Target, small ribosomal subunit protein uS9: MPSKGPLQSVQVFGRKKTATAVAHCKRGNGLIKVNGRPLEMIEPRTLQYKLLEPVLLLGKERFAGVDIRVRVKGGGHVAQIYAIRQSISKALVAYYQKYVDEASKKEIKDILIQYDRTLLVADPRRCESKKFGGPGARARYQKSYR

Starting minibinder, 89 residues: GVEEFRRLMEENKELVLEAIGYFLEDYPGVSIEEIVQMYSNLFRGFKDSIAEDEEESEEELEEMAEIFEVILADFRAEAIEQIREYRSQ

Co-folded model of the target and the binder:
């Protein structure tokens, strides 16, 4: 393997709230593991379908040439599920961009975005709606039309 | 804010150091310099992603950048040590 040509891997991440998932995707045989375990072992089982969405949407054939290993930390179980699914989706897109071709990458990206943008993009309204980003000089008085 | 950024980046440092272990198993012959650079680039991605989500003031962004550089330096030193220990066995 190491003597057969250049390194063929990508490293990406997914985030949801304070949960972070790092995915290492390399040329391989369709393996997907999270923290050393198969996807079906990830709790809670009621959200197992969410983890499988990238595979179900794109088909096992598109994943057959790669191995994806994910490490996830932080947040709660639900946030971790969303971080993991994002990291898997981004990993495949990045791998196709770098080592396959642009047309296939675009096809995959379009399928994922059309189904659910959060597979590839972080929650777009999180930082703006949460705080306003002000220095806090008016901490005692609420924002209003005053 | 900045405190949450620091906490999250410290947690991500530990996560990335663990992830390097998987890479070492798959590609044992890659140079330490190349491995550290790849994962340093990932680390820069974390900073950029968090900064975009928060939309903090310029002063806060500069403070976060300073914190990031410290944590990145710690990460690089720890990663080099971890890779050398792995390969010395």
């Amino acid at each position: 393997m190491p003597s057969k040509g250049p390194l063929q891997s990508v490293q990406v991440f997914g985030r949801k709230k304070t949960a972070t998932a790092v995915a290492h995707c390399k040329r391989g045989n369709g393996l997907i593991k999270v923290n050393g375990r198969p996807l079906e072992m990830i709790e809670p089982r009621t959200l197992q379908y969410k983890l499988l969405e990238p595979v179900l949407l794109l088909g096992k054939e598109r994943f057959a040439g790669v191995d994806i290993r994910v490490r996830v930390k932080g947040g709660g179980h639900v946030a971790q599920i969303y971080a993991i699914r994002q990291s898997i989706s981004k990993a495949l897109v990045a791998y196709y961009q770098k080592y396959v071709d642009e047309a296939s990458k675009k096809e995959i990206k379009d399928i994922l975005i059309q189904y659910d943008r959060t597979l590839l993009v972080a929650d777009p309204r999180r930082c703006e709606s949460k705080k306003f980003g002000g220095p806090g000089a008016r901490a005692r008085y609420q924002k209003s039309y005053r | 804010g900045v405190e949450e950024f620091r906490r999250l980046m410290e947690e991500n440092k530990e996560l990335v150091l663990e992830a390097i272990g998987y890479f070492l198993e798959d590609y044992p012959g890659v140079s330490i310099e190349e491995i550290v650079q790849m994962y340093s680039n990932l680390f820069r991605g974390f900073k950029d992603s968090i900064a975009e989500d928060e939309e903090e003031s310029e002063e806060e962004l500069e403070e976060m950048a300073e914190i990031f550089e410290v944590i990145l330096a710690d990460f690089r030193a720890e990663a080099i040590e971890q890779i050398r220990e792995y390969r010395s066995q």

The site lay mainly on the target's β-strands, where Phe13, Thr20 and Val22 offered a packing surface among the basic residues Arg15, Lys26, Arg69, Arg71 and Lys73. The binder covered it with helices 1 and 2 and the intervening loop. All structures and outcomes were computed, so each verdict reflects a predicted interface and no experimental measurement. Every replacement was made in the binder and judged against the parent, the best design up to that point.

Round 1 tested Glu52Gly in helix 2, and predicted binding stayed about where it was. The glutamate had no stable target contact, and the glycine only grazed target Arg125, so little at the interface appeared to depend on this side chain. The starting design remained the parent.

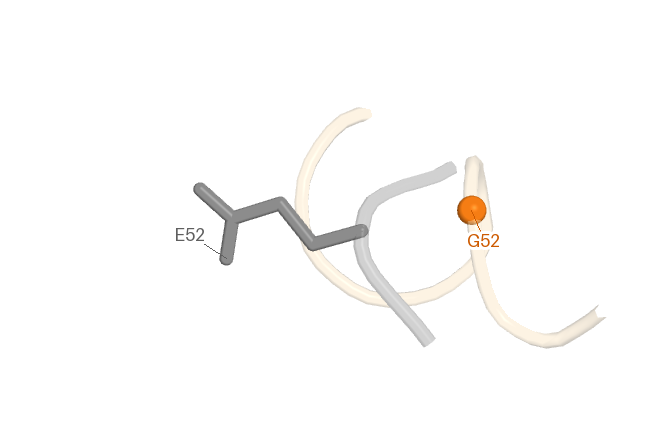
Glu52Gly, with the old binder laid onto the new pose; close-ups show the old side chain in gray, the new in orange and target residues in blue, though none is near enough here. These views use one predicted model apiece and draw its polar contacts as dashes; the description keeps to bonds found in a majority of the models.

In round 2, the binder with Leu8Lys in helix 1 roughly matched the parent in predicted binding. Leucine had rested against target Thr18, whereas lysine put a positive charge near target Arg15. New contacts from binder Tyr27 to target Ser9 and from binder Ser49 to target Arg15 may have offset the repulsion. The replacement was not kept.

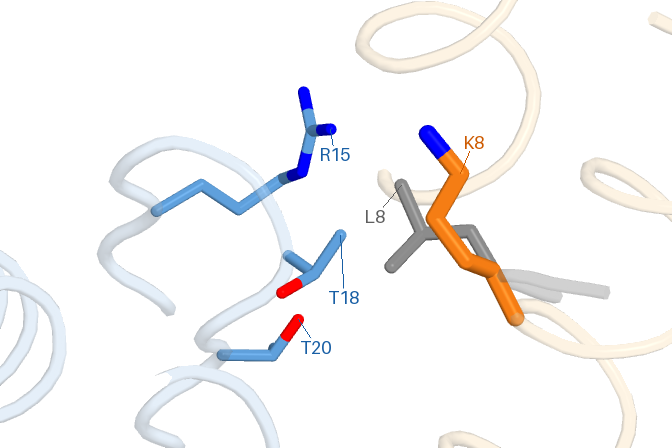
Leu8Lys with target Arg15, Thr18 and Thr20.

Round 3 examined Asn12Leu in helix 1, and the prediction was enhanced binding. Asparagine had packed against target Thr20 and hydrogen-bonded to it, while leucine only brushed target Thr20 and Val22, so the local contacts did not explain the gain. Elsewhere, binder Tyr39 gained a hydrogen bond to target His24 and binder Phe46 reached target Arg15, although binder Leu42 left target Gln11. This variant became the parent.

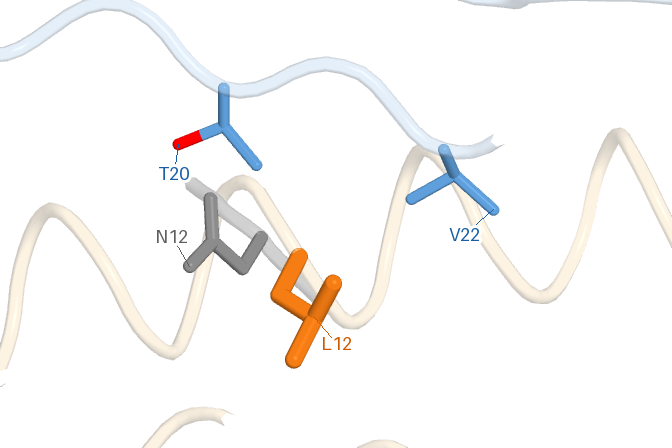
Asn12Leu with target Thr20 and Val22.

In round 4, the effect of Asp26Tyr in helix 1 on modelled binding was a reduction. Both residues lay against target Lys26, but the aspartate's salt bridge to target Arg69 became a hydrogen bond, and binder Tyr39 lost its bond to target His24. A negative charge probably suited this basic patch better than a neutral ring. Asp26 was retained.

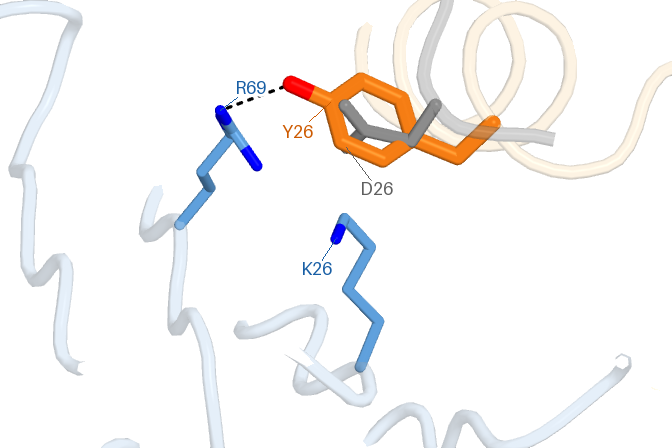
Asp26Tyr with target Lys26 and Arg69.

Round 5 predicted that making Glu54Lys in helix 2 would leave binding essentially untouched. Neither residue held a lasting target contact, which probably explained why even a charge reversal was tolerated. The parent was unchanged.

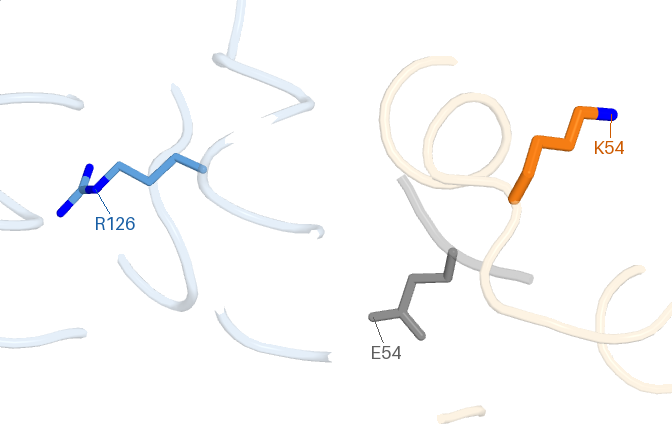
Glu54Lys with target Arg126.

With the loop replacement Glu55Trp in round 6, the target was expected to be held about equally tightly. A marginal contact with target Lys130 gave way to packing against target Arg140, and binder Leu42 regained target Gln11. Although tryptophan often pairs well with arginine, it brought no clear advantage here and was not carried forward.

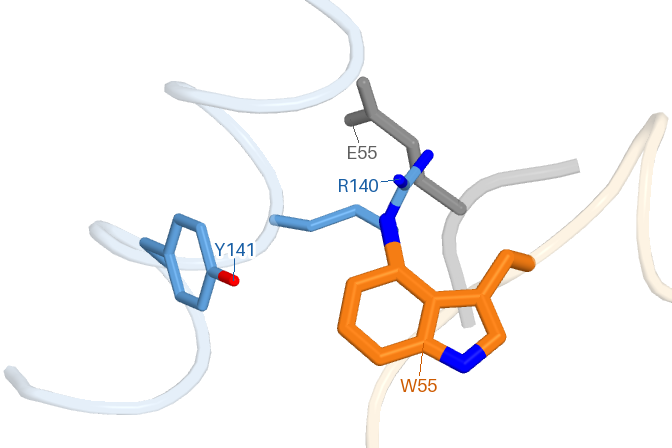
Glu55Trp with target Arg140 and Tyr141, the old binder laid onto the new pose.

For Ser49Asp in helix 2, tested in round 7, computed binding stayed near the parent's level. Contact with target Phe13 persisted, and the hydrogen bond to target Arg15 became a salt bridge. That arginine already had an acidic partner in binder Asp53, so a further charge may have added little. Ser49 stayed.

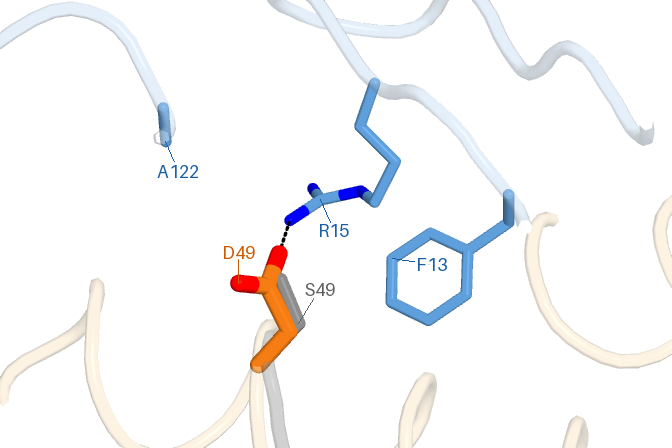
Ser49Asp with target Phe13, Arg15 and Ala122.

In round 8, the binder with Phe46Ile in helix 2 was predicted to outbind the parent. Phenylalanine had packed against target Phe13, Arg15 and Thr20, and isoleucine kept Phe13 and Thr20. The pose shifted: binder Leu12 settled onto target Thr20, binder Ala19 met target Val22, and binder Glu25 formed a salt bridge with target Arg69. Contacts from binder Leu8 to target Thr18 and from binder Tyr39 to target His24 were lost. The smaller hydrophobic side chain may have let helix 1 sit more favorably on the strands. Phe46Ile joined Asn12Leu in the parent.

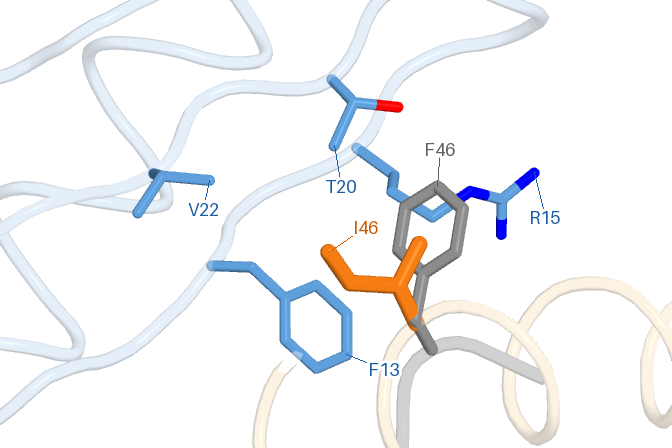
Phe46Ile with target Phe13, Arg15, Thr20 and Val22.

Round 9 combined Phe5Leu in helix 1 with Tyr27Phe in the loop, and the prediction was greatly reduced binding. Binder position 5 had no persistent target contact in either form. Binder Tyr27 had hydrogen-bonded to target Gln11 and His24, whereas phenylalanine, lacking the hydroxyl, only packed against target Leu7 and His24. The missing bonds were a plausible cause, but an effect of Phe5Leu on the binder's own fold could not be excluded. Neither replacement was kept.

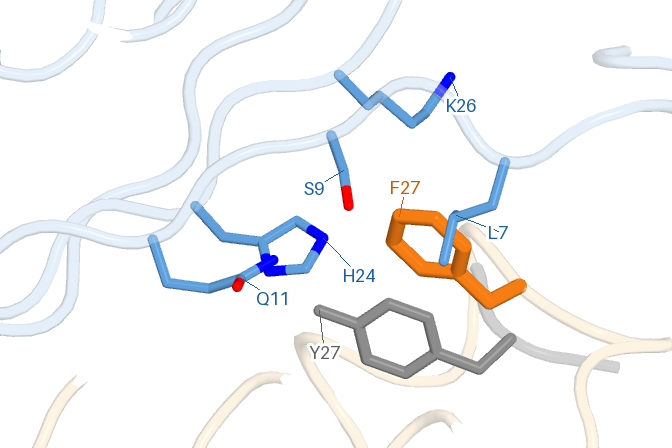
Tyr27Phe with target Leu7, Ser9, Gln11, His24 and Lys26.

In round 10, the effect of Leu15Gln in helix 1 on predicted binding was a large reduction. Leucine had nestled among target Thr20, Val22, Arg71, Val72 and Lys73. The variant could not be placed reliably, so its contacts were unknown. A polar amide would probably be costly to bury on this patch, where even the basic residues offer nonpolar stems. The parent stood.

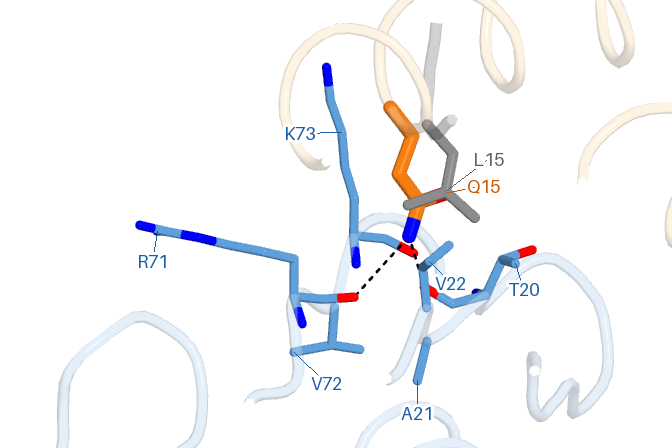
Leu15Gln with target Thr20, Val22, Arg71, Val72 and Lys73.

Round 11 predicted that making Leu15Tyr would severely compromise binding. Again, no dependable pose replaced the leucine's close fit. Since both a flexible amide and a bulky aromatic ring fared badly, the position appeared to need leucine's size and shape as well as its nonpolar character. Leu15 was retained.

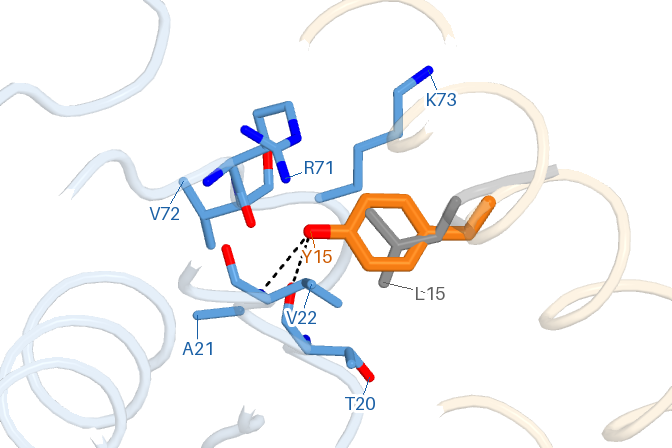
Leu15Tyr with target Thr20, Val22, Arg71, Val72 and Lys73.

With Ala19Leu and Phe23Ile together in helix 1 in round 12, the target was expected to be held far more weakly. Binder Leu19 kept the alanine's contact with target Val22 and added Arg71, while binder Ile23 kept target His24 but lost Arg69. The pose moved, breaking the salt bridge from binder Glu25 to target Arg69, along with the hydrogen bond and packing that binder Asp26 and Tyr27, respectively, had made with target His24. Crowding at position 19 or loss of the ring at 23 could have been responsible. Both replacements were dropped.

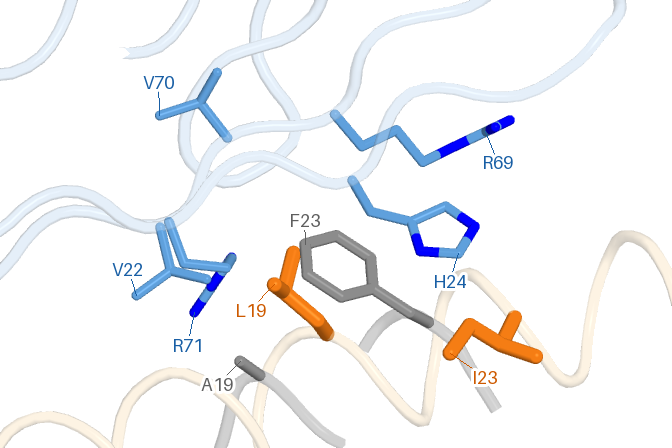
Ala19Leu and Phe23Ile with target Val22, His24, Arg69 and Arg71.

Round 13 tested Glu54Thr in helix 2, and modelled binding remained about the same. The glutamate now skimmed target Lys130, and threonine made no consistent contact. As with lysine earlier, the position seemed to matter little, and the parent was kept.

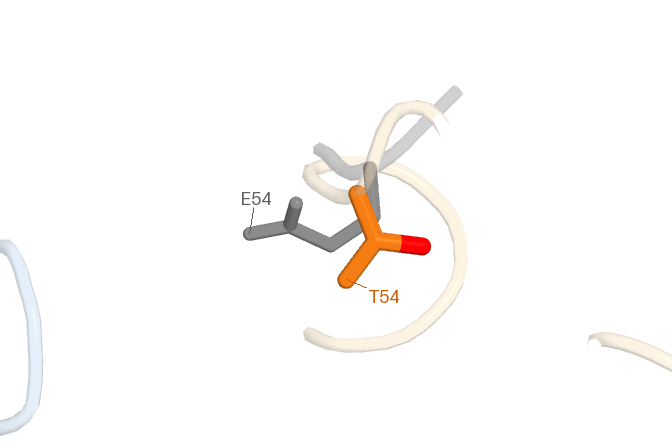
Glu54Thr, the old binder laid onto the new pose, with no target residue near enough to draw.

In round 14, the binder with Gly45Tyr in helix 2 was computed to bind about as well as the parent. Despite its size, tyrosine touched target Phe13 only lightly, as glycine had. Gains elsewhere, including binder Glu11 against target Lys73, may have been balanced by losses, including binder Leu42 against target Phe13 and Val22. The replacement was not adopted.

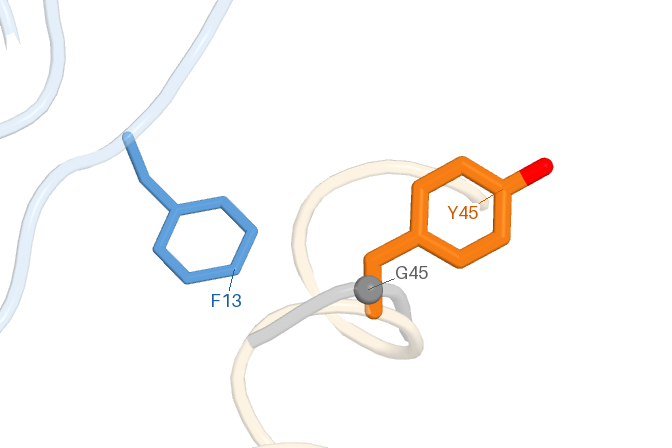
Gly45Tyr with target Phe13.

Round 15 examined Leu42Arg in helix 2, and the prediction was much weaker binding. Leucine had covered target Gln11, Val12, Phe13 and Val22, while the arginine variant had no trustworthy placement. A long, positive side chain was probably ill suited to a largely nonpolar patch on an already basic surface. Leu42 stayed.

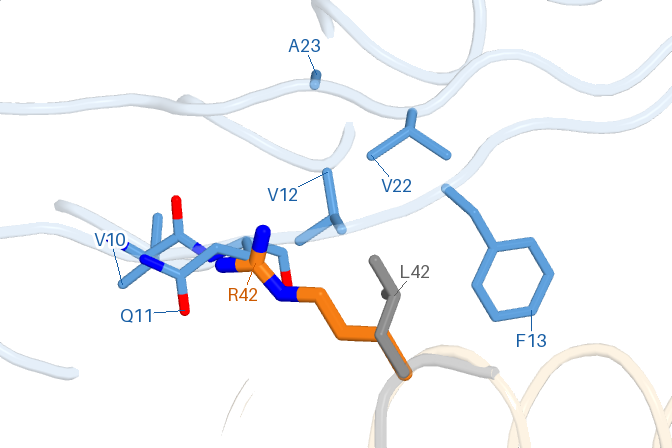
Leu42Arg with target Gln11, Val12, Phe13 and Val22, the variant laid onto the earlier design's pose.

In round 16, the effect of Tyr22Asp in helix 1 on predicted binding was an improvement. Tyrosine had lain against target Arg69 and hydrogen-bonded to the backbone of target Gly36. Aspartate contacted target Arg69 and Arg71 and formed a salt bridge with the latter. Binder Glu11 reached target Lys73, and binder Asp26 and Tyr27 engaged target Ser3, while binder Glu18 and Glu25 lost their salt bridges to target Arg71 and Arg69, respectively. The gain may therefore have reflected a better placed charge. Tyr22Asp was carried forward.

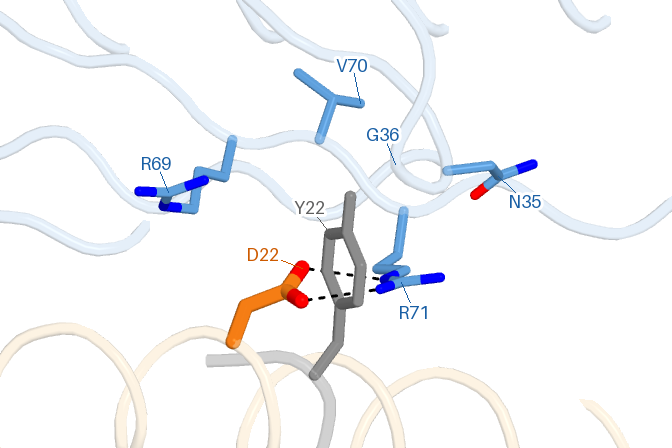
Tyr22Asp with target Gly36, Arg69 and Arg71.

Round 17 predicted that making Leu12Asn in helix 1 together with the loop replacement Glu55Ala would improve binding. The restored asparagine packed against target Thr20, as leucine had, and added a hydrogen bond to it. Alanine, like glutamate, scarcely reached target Lys130. The pose shifted, returning binder Leu8 to target Thr18 and adding a backbone hydrogen bond between binder Ser49 and target Arg15. The contacts with target Ser3 and between binder Asp22 and target Arg69 were lost. Neither replacement could be credited alone, and since leucine had been favored in round 3, any preference at position 12 may have depended on its surroundings. Both were kept.

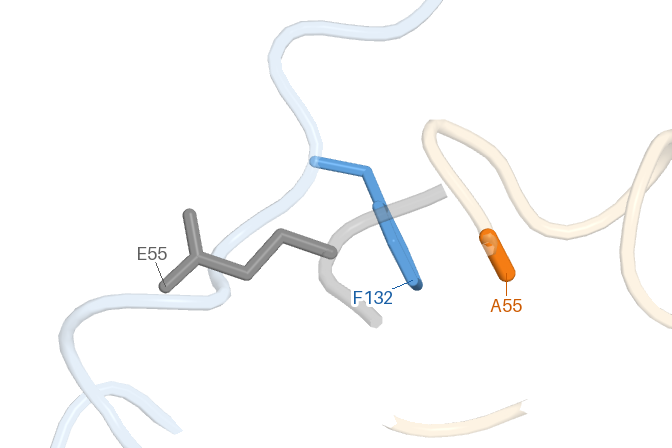
Glu55Ala with target Phe132, the old binder laid onto the new pose.

The round 17 variant was the best design overall: GVEEFRRLMEENKELVLEAIGDFLEDYPGVSIEEIVQMYSNLFRGIKDSIAEDEAESEEELEEMAEIFEVILADFRAEAIEQIREYRSQ

It differed from the start by Tyr22Asp, Phe46Ile and Glu55Ala, ranked far above it in predicted binding, and had a confidently modelled interface.

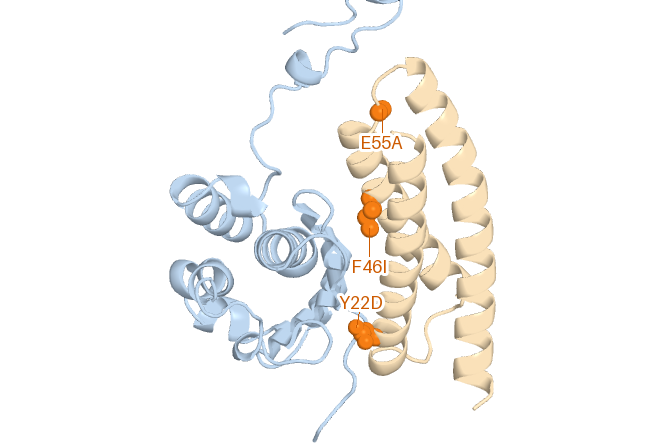
The whole final complex, with the target in pale blue, the binder in pale orange and side chains that differ from the start as orange spheres.

Overall, the predictions favored a binder that laid medium-sized aliphatic side chains on the target's strands: Leu15 against target Thr20, Val22 and residues 71 to 73, Leu42 against target residues 11 to 13 and Val22, and Ile46, in preference to phenylalanine, against target Phe13 and Thr20. Around this core they favored acidic side chains facing basic ones, most clearly binder Asp22 with target Arg71 and binder Asp26 with target Arg69. Binder Glu18 and Asp53 made similar pairs with target Lys73 and Arg15 but were never varied. Binder Ala19, Phe23 and Tyr27 seemed worth preserving as a small residue, an aromatic ring and a hydrogen-bonding ring, although that evidence came only from paired replacements.

The predictions argued against glutamine or tyrosine at binder position 15, arginine at 42, and trading the charge at 26 for an aromatic ring. Position 12 accommodated either asparagine or leucine beside target Thr20, and the single replacements tried at binder positions 8, 45, 49, 52, 54 and 55 made little difference to computed binding.